# Shaping a nanobody against a putative Mesorhizobium ligase

The surface this nanobody covers combines greasy side chains with a few charged ones. It belongs to a putative ligase protein from an unclassified Mesorhizobium, and the sequence used may be just one domain.

Target: MSGEPWYGIGRNGQAFFRWDLASHDPTDRLFFAILAEQMIVPILESRAVAWQRELGLGGKRIRPSHRHISLAMLGDHDGLPRLLVEDACYAGSLVRAQVFDVSFNRLSSFGGGALVLRASDGIPQFEAFWRAFTAALLDSPLKRAVPNSIEPHVTLLRDKARVSKVEERAVEPIGWTVREFVLIHSFLRQDRYQVIRRWQLSGQDDAHAVM

Starting nanobody: QVQLQESGGGLVAAGGSLRLSCAASGNISSFYIMGWYRQAPGKERELVASIDVYGSTAYADSVKGRFTISRDNAKNTVYLAMASLKPEDTAVYYCAAGKYWFPFGGGRDESDYDYWGQGTQVTVSS

Structure prediction before any mutation:
Amino acid sequence: MSGEPWYGIGRNGQAFFRWDLASHDPTDRLFFAILAEQMIVPILESRAVAWQRELGLGGKRIRPSHRHISLAMLGDHDGLPRLLVEDACYAGSLVRAQVFDVSFNRLSSFGGGALVLRASDGIPQFEAFWRAFTAALLDSPLKRAVPNSIEPHVTLLRDKARVSKVEERAVEPIGWTVREFVLIHSFLRQDRYQVIRRWQLSGQDDAHAVM
Amino acid sequence: QVQLQESGGGLVAAGGSLRLSCAASGNISSFYIMGWYRQAPGKERELVASIDVYGSTAYADSVKGRFTISRDNAKNTVYLAMASLKPEDTAVYYCAAGKYWFPFGGGRDESDYDYWGQGTQVTVSS
Repeated sequence: MSGEPWYGIGRNGQAFFRWDLASHDPTDRLFFAILAEQMIVPILESRAVAWQRELGLGGKRIRPSHRHISLAMLGDHDGLPRLLVEDACYAGSLVRAQVFDVSFNRLSSFGGGALVLRASDGIPQFEAFWRAFTAALLDSPLKRAVPNSIEPHVTLLRDKARVSKVEERAVEPIGWTVREFVLIHSFLRQDRYQVIRRWQLSGQDDAHAVM
Repeated sequence: QVQLQESGGGLVAAGGSLRLSCAASGNISSFYIMGWYRQAPGKERELVASIDVYGSTAYADSVKGRFTISRDNAKNTVYLAMASLKPEDTAVYYCAAGKYWFPFGGGRDESDYDYWGQGTQVTVSS
């Protein structure tokens, strides 16, 4: 069973829970994320194609431009409510954090049949960012969207039949400098993302005294 | 300060209908979730239905298809339309409201709600 909450939200009064989703077909997802840097996207895809072939996985690769580190899920909807988007943009505007590096050196399997890249020893600078991000959301109406804990990872593909049998292994590290986080509108029927808002992280040199 | 006032409870024959209303008063800001809970004698209080400010709803399995929650944001009022009532629906029904939004089936925990009404009795006779 996956450890992530399951969403089932619709304007027809259907239930929030996964066992009730069959009576409603949401069209729009809203979430906060860190998108993979543009220069890294083709490298991730080249590796994902190679690993999928090597491991004999028949599932669907995540669209290369959609690969990301998930931060907080704001649910699935039948049209995004205007007030929810406004609240999310406000909450994002409260985040104060510095740019940081991420590096992923393990290929592994997560629940839901996800083949992922993760870090073997965590990412300490991500933890500092995560504290700032969660502090901002905890001080907003969206505090219940913040998971209790998070392991940063990038999903490459999903294959429910075979991924659970993939043993974790070391891989050549791949990563980038995180300079922004985003609020994403996912058009679920079109497999398309729209970035609603971007927030730039601050540089690490602000403490330099010129005087 | 916020006060919640339930109305519409009473005695009704099995198969009958009732509509409960809950109006918020006092210093009203937007509530991000509102809901109805019920407690039968000797039982734990349980969620009946919830609705958020964005219009999303949830129902207990035992009432799905028979009860409908709705919200009038202009009046800060939530309603519970109850149809096809059964003796097992007999309970004290409580209105609740919360300041926080929940993307994952919110309103299941009583701690999700910051304000509670006094309750209204619904009795369904066989």

Residues are numbered sequentially along each chain, without an antibody numbering scheme. All structures and binding effects here are computed, and only experiments could confirm them.

At the start, the binder's CDR3 loop lays Y100, W101, F102, P103 and F104 across the target's M73–L74 strand and its P141–A145 stretch. From CDR2, V53 and Y54 meet the target helix carrying L83, L84 and D87. Each mutant is made from, and compared with, the working design, meaning the best one so far.

## 1. What does F102Q do to binding?

Result: This mutant is predicted to bind worse. The binder's F102, in CDR3, rests against the target's R144, whereas the glutamine version cannot be placed reliably on the target. A flat aromatic ring is a good partner for arginine, and a flexible amide probably offers too little of that surface. The starting sequence remains the working design.

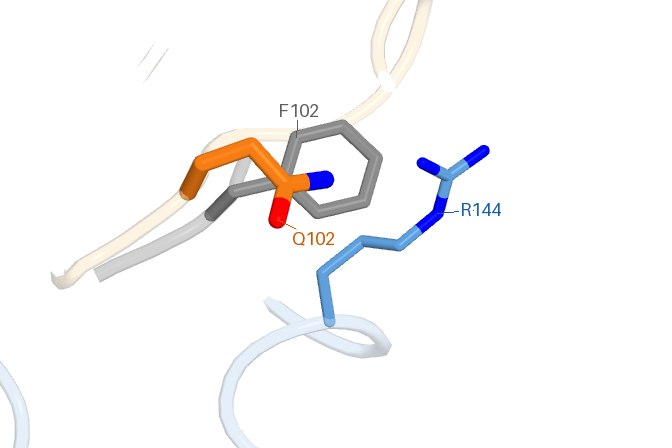
F102Q beside target R144, with the old side chain in gray, the new one in orange and target residues in blue. Throughout, dashed lines are the polar contacts of just the one model drawn; a bond that most other predictions lack is treated as absent in the text.

## 2. How does W101F + P103S fare?

Result: The pair is predicted to weaken binding and is dropped. In CDR3, W101 lies against the target's L74, L84 and L142 and forms a backbone hydrogen bond with P141, while P103 meets M73, L74 and A145. The mutant has no dependable bound model. A smaller ring could underfill this hydrophobic patch, and serine could loosen the loop, but the effects cannot be separated.

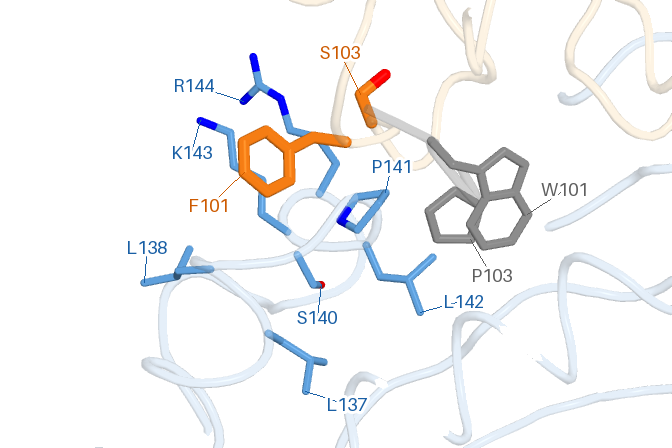
W101F + P103S overlaid on the earlier pose, near target L137, L138 and S140–R144.

## 3. What follows from G55N + F102L + D112E?

Result: Predicted binding is worse, so none is kept. The binder's G55 in CDR2 and D112 in CDR3 make no consistent contact with the target, leaving F102, against R144, as the only direct contact altered. Losing its ring is a plausible cause, though the mutant's placement is uncertain and the other mutations could affect loop shape.

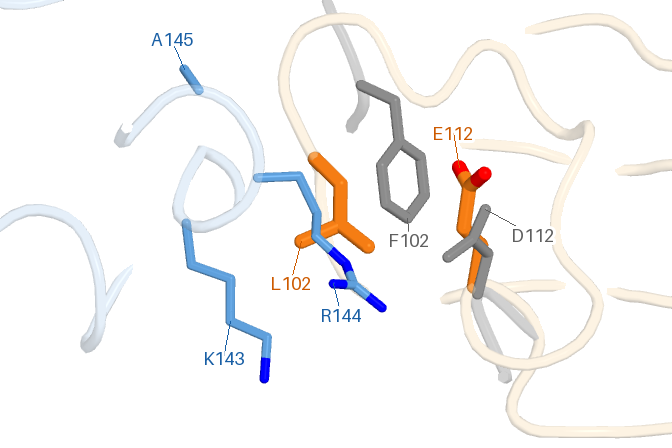
F102L and D112E overlaid on the earlier pose, near target K143, R144 and A145.

## 4. How does Y59I + Y100W + F102T compare?

Result: This combination is predicted to bind worse and is set aside. The binder's Y59, in CDR2, has no regular target partner, but Y100 leans on the target's P141 and K143, and F102 on R144. Enlarging one ring while removing the other may disturb the fit of CDR3. With no trustworthy model of the complex, no single mutation can be blamed.

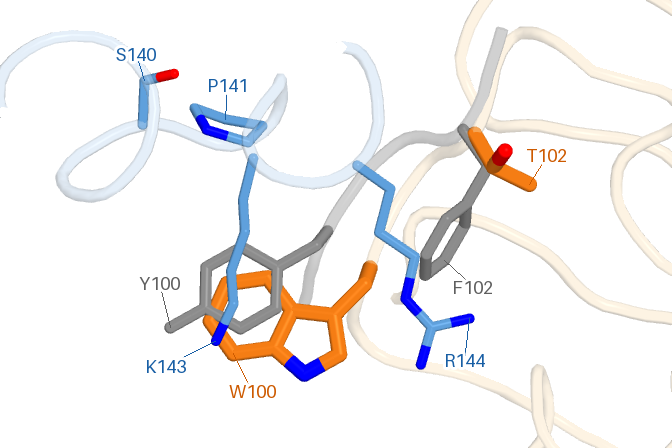
Y100W and F102T with target S140, P141, K143 and R144.

## 5. What is the effect of Y100K?

Result: Y100K is predicted to weaken binding and is not kept. The tyrosine's contacts with the target's P141 and K143 give way to an unresolved binding mode. Lysine would bring a positive charge close to the target's K143 and R144, so repulsion is a reasonable explanation.

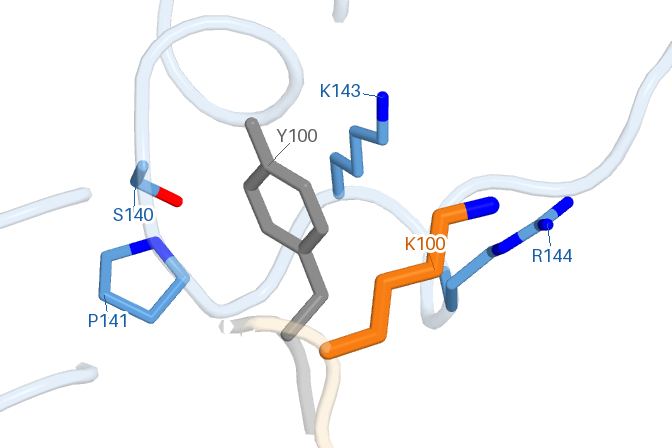
Y100K overlaid on the earlier pose, near target S140, P141, K143 and R144.

## 6. What happens with D112S?

Result: Binding is predicted to stay about the same. Neither aspartate nor serine at this CDR3 position keeps a lasting contact with the target. The modelled nanobody sits somewhat differently but gains no advantage, and the working design retains D112.

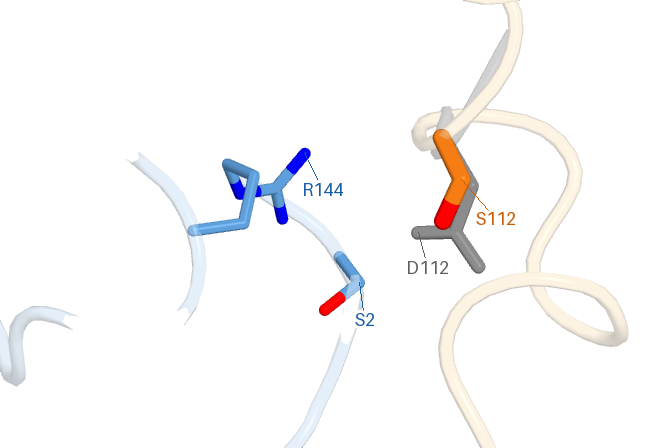
D112S near target S2 and R144, with the old binder overlaid on the new pose.

## 7. What comes of D52N + Y59V + Y100K?

Result: The mutant is predicted to bind worse and is discarded. The binder's D52 and Y59, both in CDR2, have no stable target contacts to lose, whereas Y100 gives up its place against P141 and K143. As with Y100K alone, no reliable complex emerges. The lysine could account for this, and the CDR2 mutations do not rescue it.

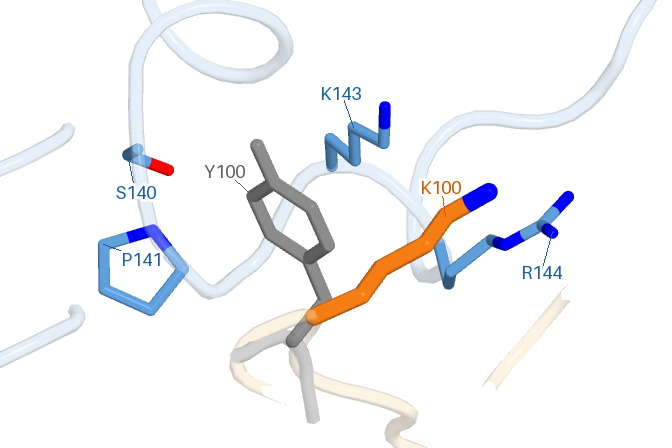
Y100K overlaid on the earlier pose, with target S140, P141, K143 and R144.

## 8. How does Y32V + D52L + Y100D perform?

Result: Together these are predicted to weaken binding, and the working design stands. The binder's Y32, in CDR1, hydrogen-bonds to the target's D87 and touches P141, which Y100 also contacts. The mutant removes both rings and replaces the charged D52 with a greasy residue. Its position on the target is uncertain, so it says little about any one substitution.

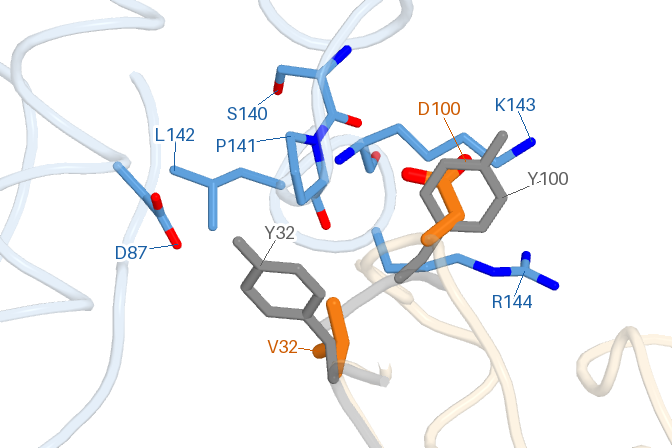
Y100D and Y32V overlaid on the earlier pose, near target D87 and S140–R144.

## 9. What does W101Y + P103T change?

Result: Weaker binding is predicted, and the pair is left behind. The binder's W101 and P103 both contact the target's L74 and its hydrophobic neighbors, and their replacements yield no convincing bound arrangement. As in mutant 2, the patch seems to prefer a large indole and a rigid proline, though either one might matter more.

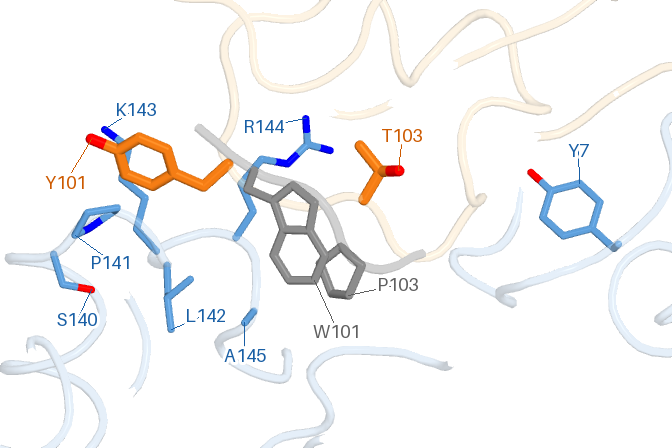
W101Y + P103T with target Y7 and S140–A145.

## 10. What is the effect of Y32K + G106S + E110P?

Result: This mutant is predicted to bind far better and becomes the working design. The binder's K32 loses the tyrosine's hydrogen bond to the target's D87 and only grazes P141. In CDR3, S106 brushes the target's R18, while position 110 has no consistent contact before or after.

The larger changes lie elsewhere. The nanobody settles into a new position in which F102 meets R18, and the backbones of F104 and G105 hydrogen-bond to that same helical arginine. Replacing a glycine and adding a proline both restrict a backbone, so they may favor a CDR3 shape that reaches R18. Credit nevertheless belongs to the three mutations as a group.

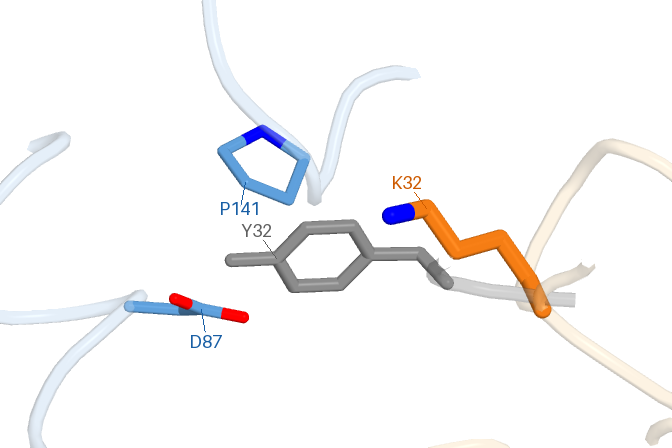
Y32K with target D87 and P141.

## 11. How does Y54M + R108L + S111W fare?

Result: The trio is predicted to weaken binding greatly and is not adopted. The binder's Y54 lies along the target's P81, L83, L84 and D87 and hydrogen-bonds to D87, a bond methionine cannot reproduce. In CDR3, R108 rests on the target's L21, and S111 has no regular partner. The mutant cannot be positioned reliably, and lost contacts or the added bulk of tryptophan could be responsible.

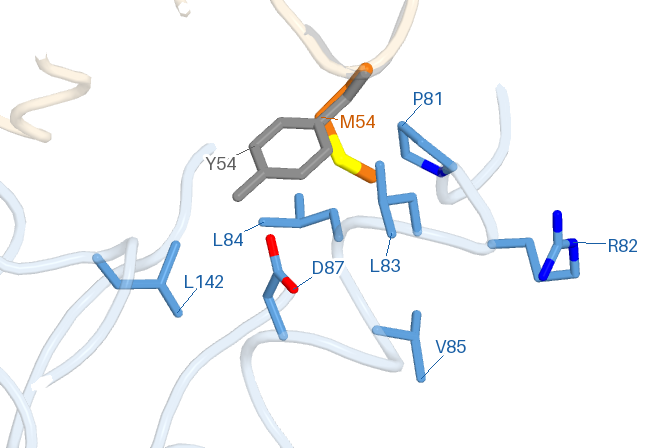
Y54M overlaid on the earlier pose, near target P81–V85, D87 and L142.

## 12. What does F102L do on its own?

Result: It is predicted to bind far worse, so phenylalanine stays. The binder's F102 now contacts both R18 and R144 of the target, and with leucine no dependable complex is found. Because leucine is also hydrophobic, greasiness alone appears insufficient. These arginines probably favor an aromatic face, which would also fit the losses in mutants carrying glutamine or threonine here.

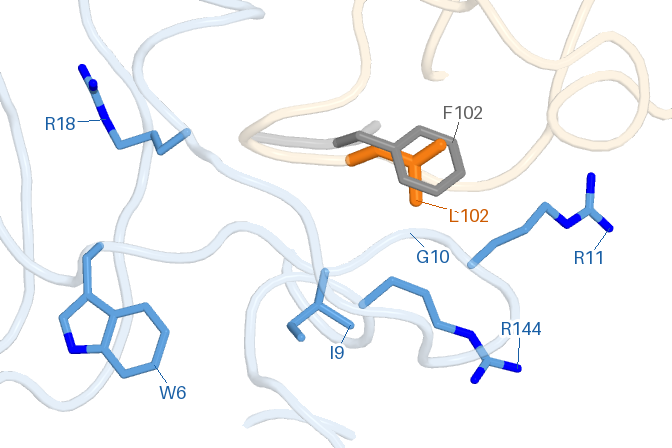
F102L with target W6, I9, G10, R11, R18 and R144.

## 13. What happens with Y54W?

Result: A large drop in binding is predicted, and the mutation is not kept. Tyrosine combines a fit against the target's P81, L83 and L84 with a hydrogen bond to D87, while the tryptophan mutant has no well-defined bound position. Tryptophan is bulkier and lacks the hydroxyl, suggesting that this site needs tyrosine's particular size and polar tip.

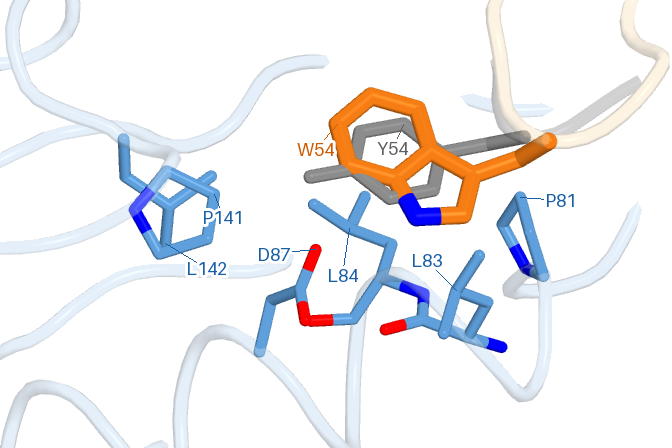
Y54W overlaid on the earlier pose, near target P81, L83, L84, D87, P141 and L142.

## 14. How does F102Y + D109V compare?

Result: The pair is predicted to strengthen binding, and both mutations join the working design. The binder's Y102 keeps the aromatic contacts with the target's R18 and R144. Further along CDR3, D109 only skimmed R18, whereas V109 nestles against the target's L21. That new hydrophobic contact is a plausible source of the gain, although neither mutation is tested alone.

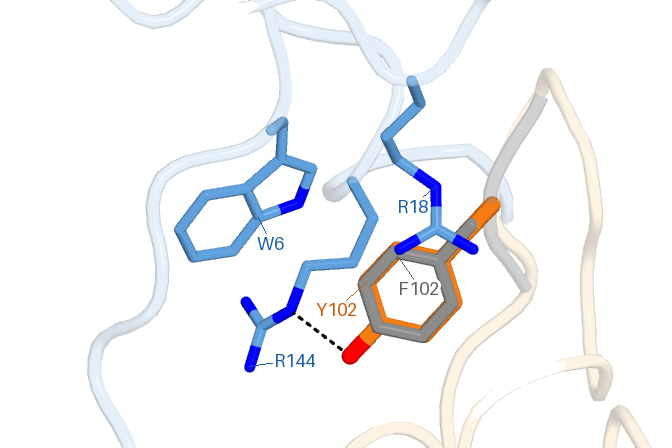
F102Y with target W6, R18 and R144.

## 15. What does Y100D do on its own?

Result: This mutant is predicted to bind better and becomes the working design. The binder's Y100 lay against the target's K143 and R144. D100 forms salt bridges with both while staying snug against R144. Charge complementarity is the likely reason, consistent with the predicted loss for lysine here. The same mutation appeared in mutant 8, but with other substitutions and before the nanobody had changed position.

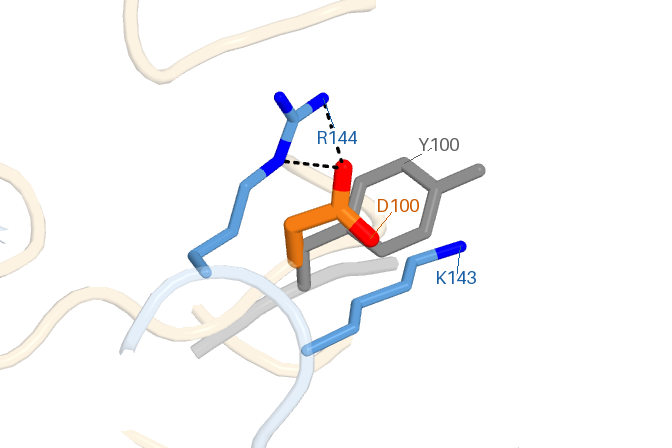
Y100D with target K143 and R144.

## 16. What comes of S56D + S106N?

Result: These mutations are predicted to make binding far worse and are dropped. The binder's S56, in CDR2, has no persistent target contact, and S106 only brushes R18, yet the mutant yields no reliable complex. Such sparse contacts do not explain the loss. Crowding or altered loop shape is possible.

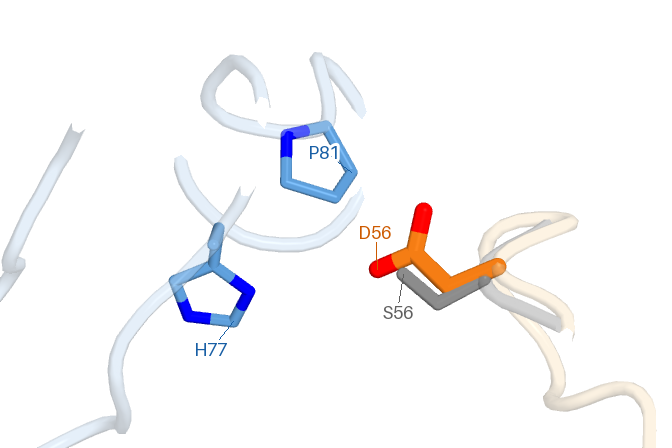
S56D overlaid on the earlier pose, near target H77 and P81.

## 17. How does K32M + D100Y perform?

Result: Predicted binding is essentially unchanged, and the working design keeps K32 and D100. The binder's M32 sits more fully against the target's P141 than lysine did, and Y54 gains a contact with the target's L142. Meanwhile, Y100 still touches K143 and R144 but forfeits the salt bridges. Better hydrophobic contact may offset the lost charge pairing.

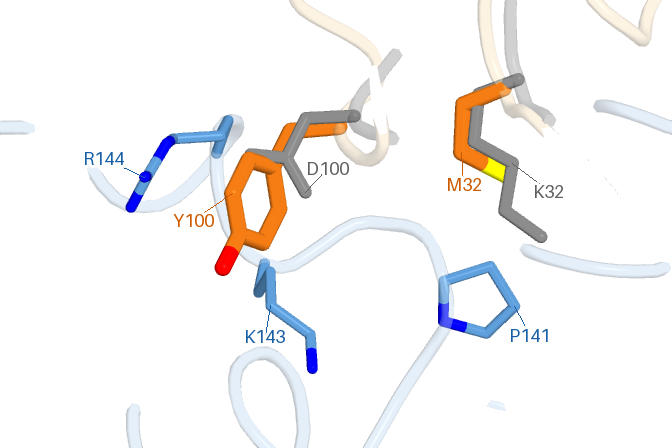
D100Y and K32M with target P141, K143 and R144.

## What does this target want from a binder?

The best design overall is mutant 15, carrying Y32K + Y100D + F102Y + G106S + D109V + E110P. It is predicted to bind far better than the starting nanobody, with a confidently modelled interface.

Final nanobody: QVQLQESGGGLVAAGGSLRLSCAASGNISSFKIMGWYRQAPGKERELVASIDVYGSTAYADSVKGRFTISRDNAKNTVYLAMASLKPEDTAVYYCAAGKDWYPFGSGRVPSDYDYWGQGTQVTVSS

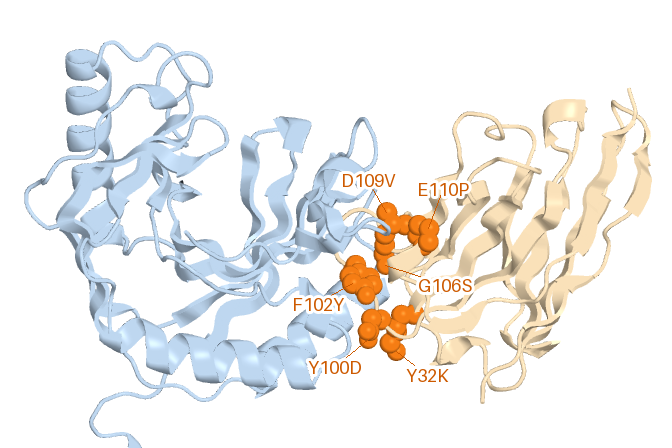
The final complex, with the target in pale blue, the binder in pale orange and side chains that differ from the start as orange spheres.

The predictions favor a hydrophobic CDR3 core. The binder's W101 covers the target's L74, L84 and L142, P103 meets L74 and A145, and F104, never mutated here, contacts W6, R18, W19, M73, G75 and D76. Beside this core, tyrosine at binder position 54 supplies both a ring for the target's P81, L83 and L84 and a hydrogen bond to D87.

The target's positive residues call for complementary partners: aspartate at binder position 100 for K143 and R144, and an aromatic ring at 102 for R18 and R144. In the final model, R18 also hydrogen-bonds to the backbone of the binder's P103, F104 and G105 and forms a salt bridge with D112. At the edge, a small hydrophobic residue at 109 suits the target's F16 and L21, while the binder's R108 rests on L21 and hydrogen-bonds to its backbone.

The predictions favor keeping K32, S106 and P110, which arrived together, though methionine at 32 appears tolerable. They argue against lysine at 100, a nonaromatic residue at 102, replacing Y54, exchanging W101 and P103 together, and combining S56D with S106N.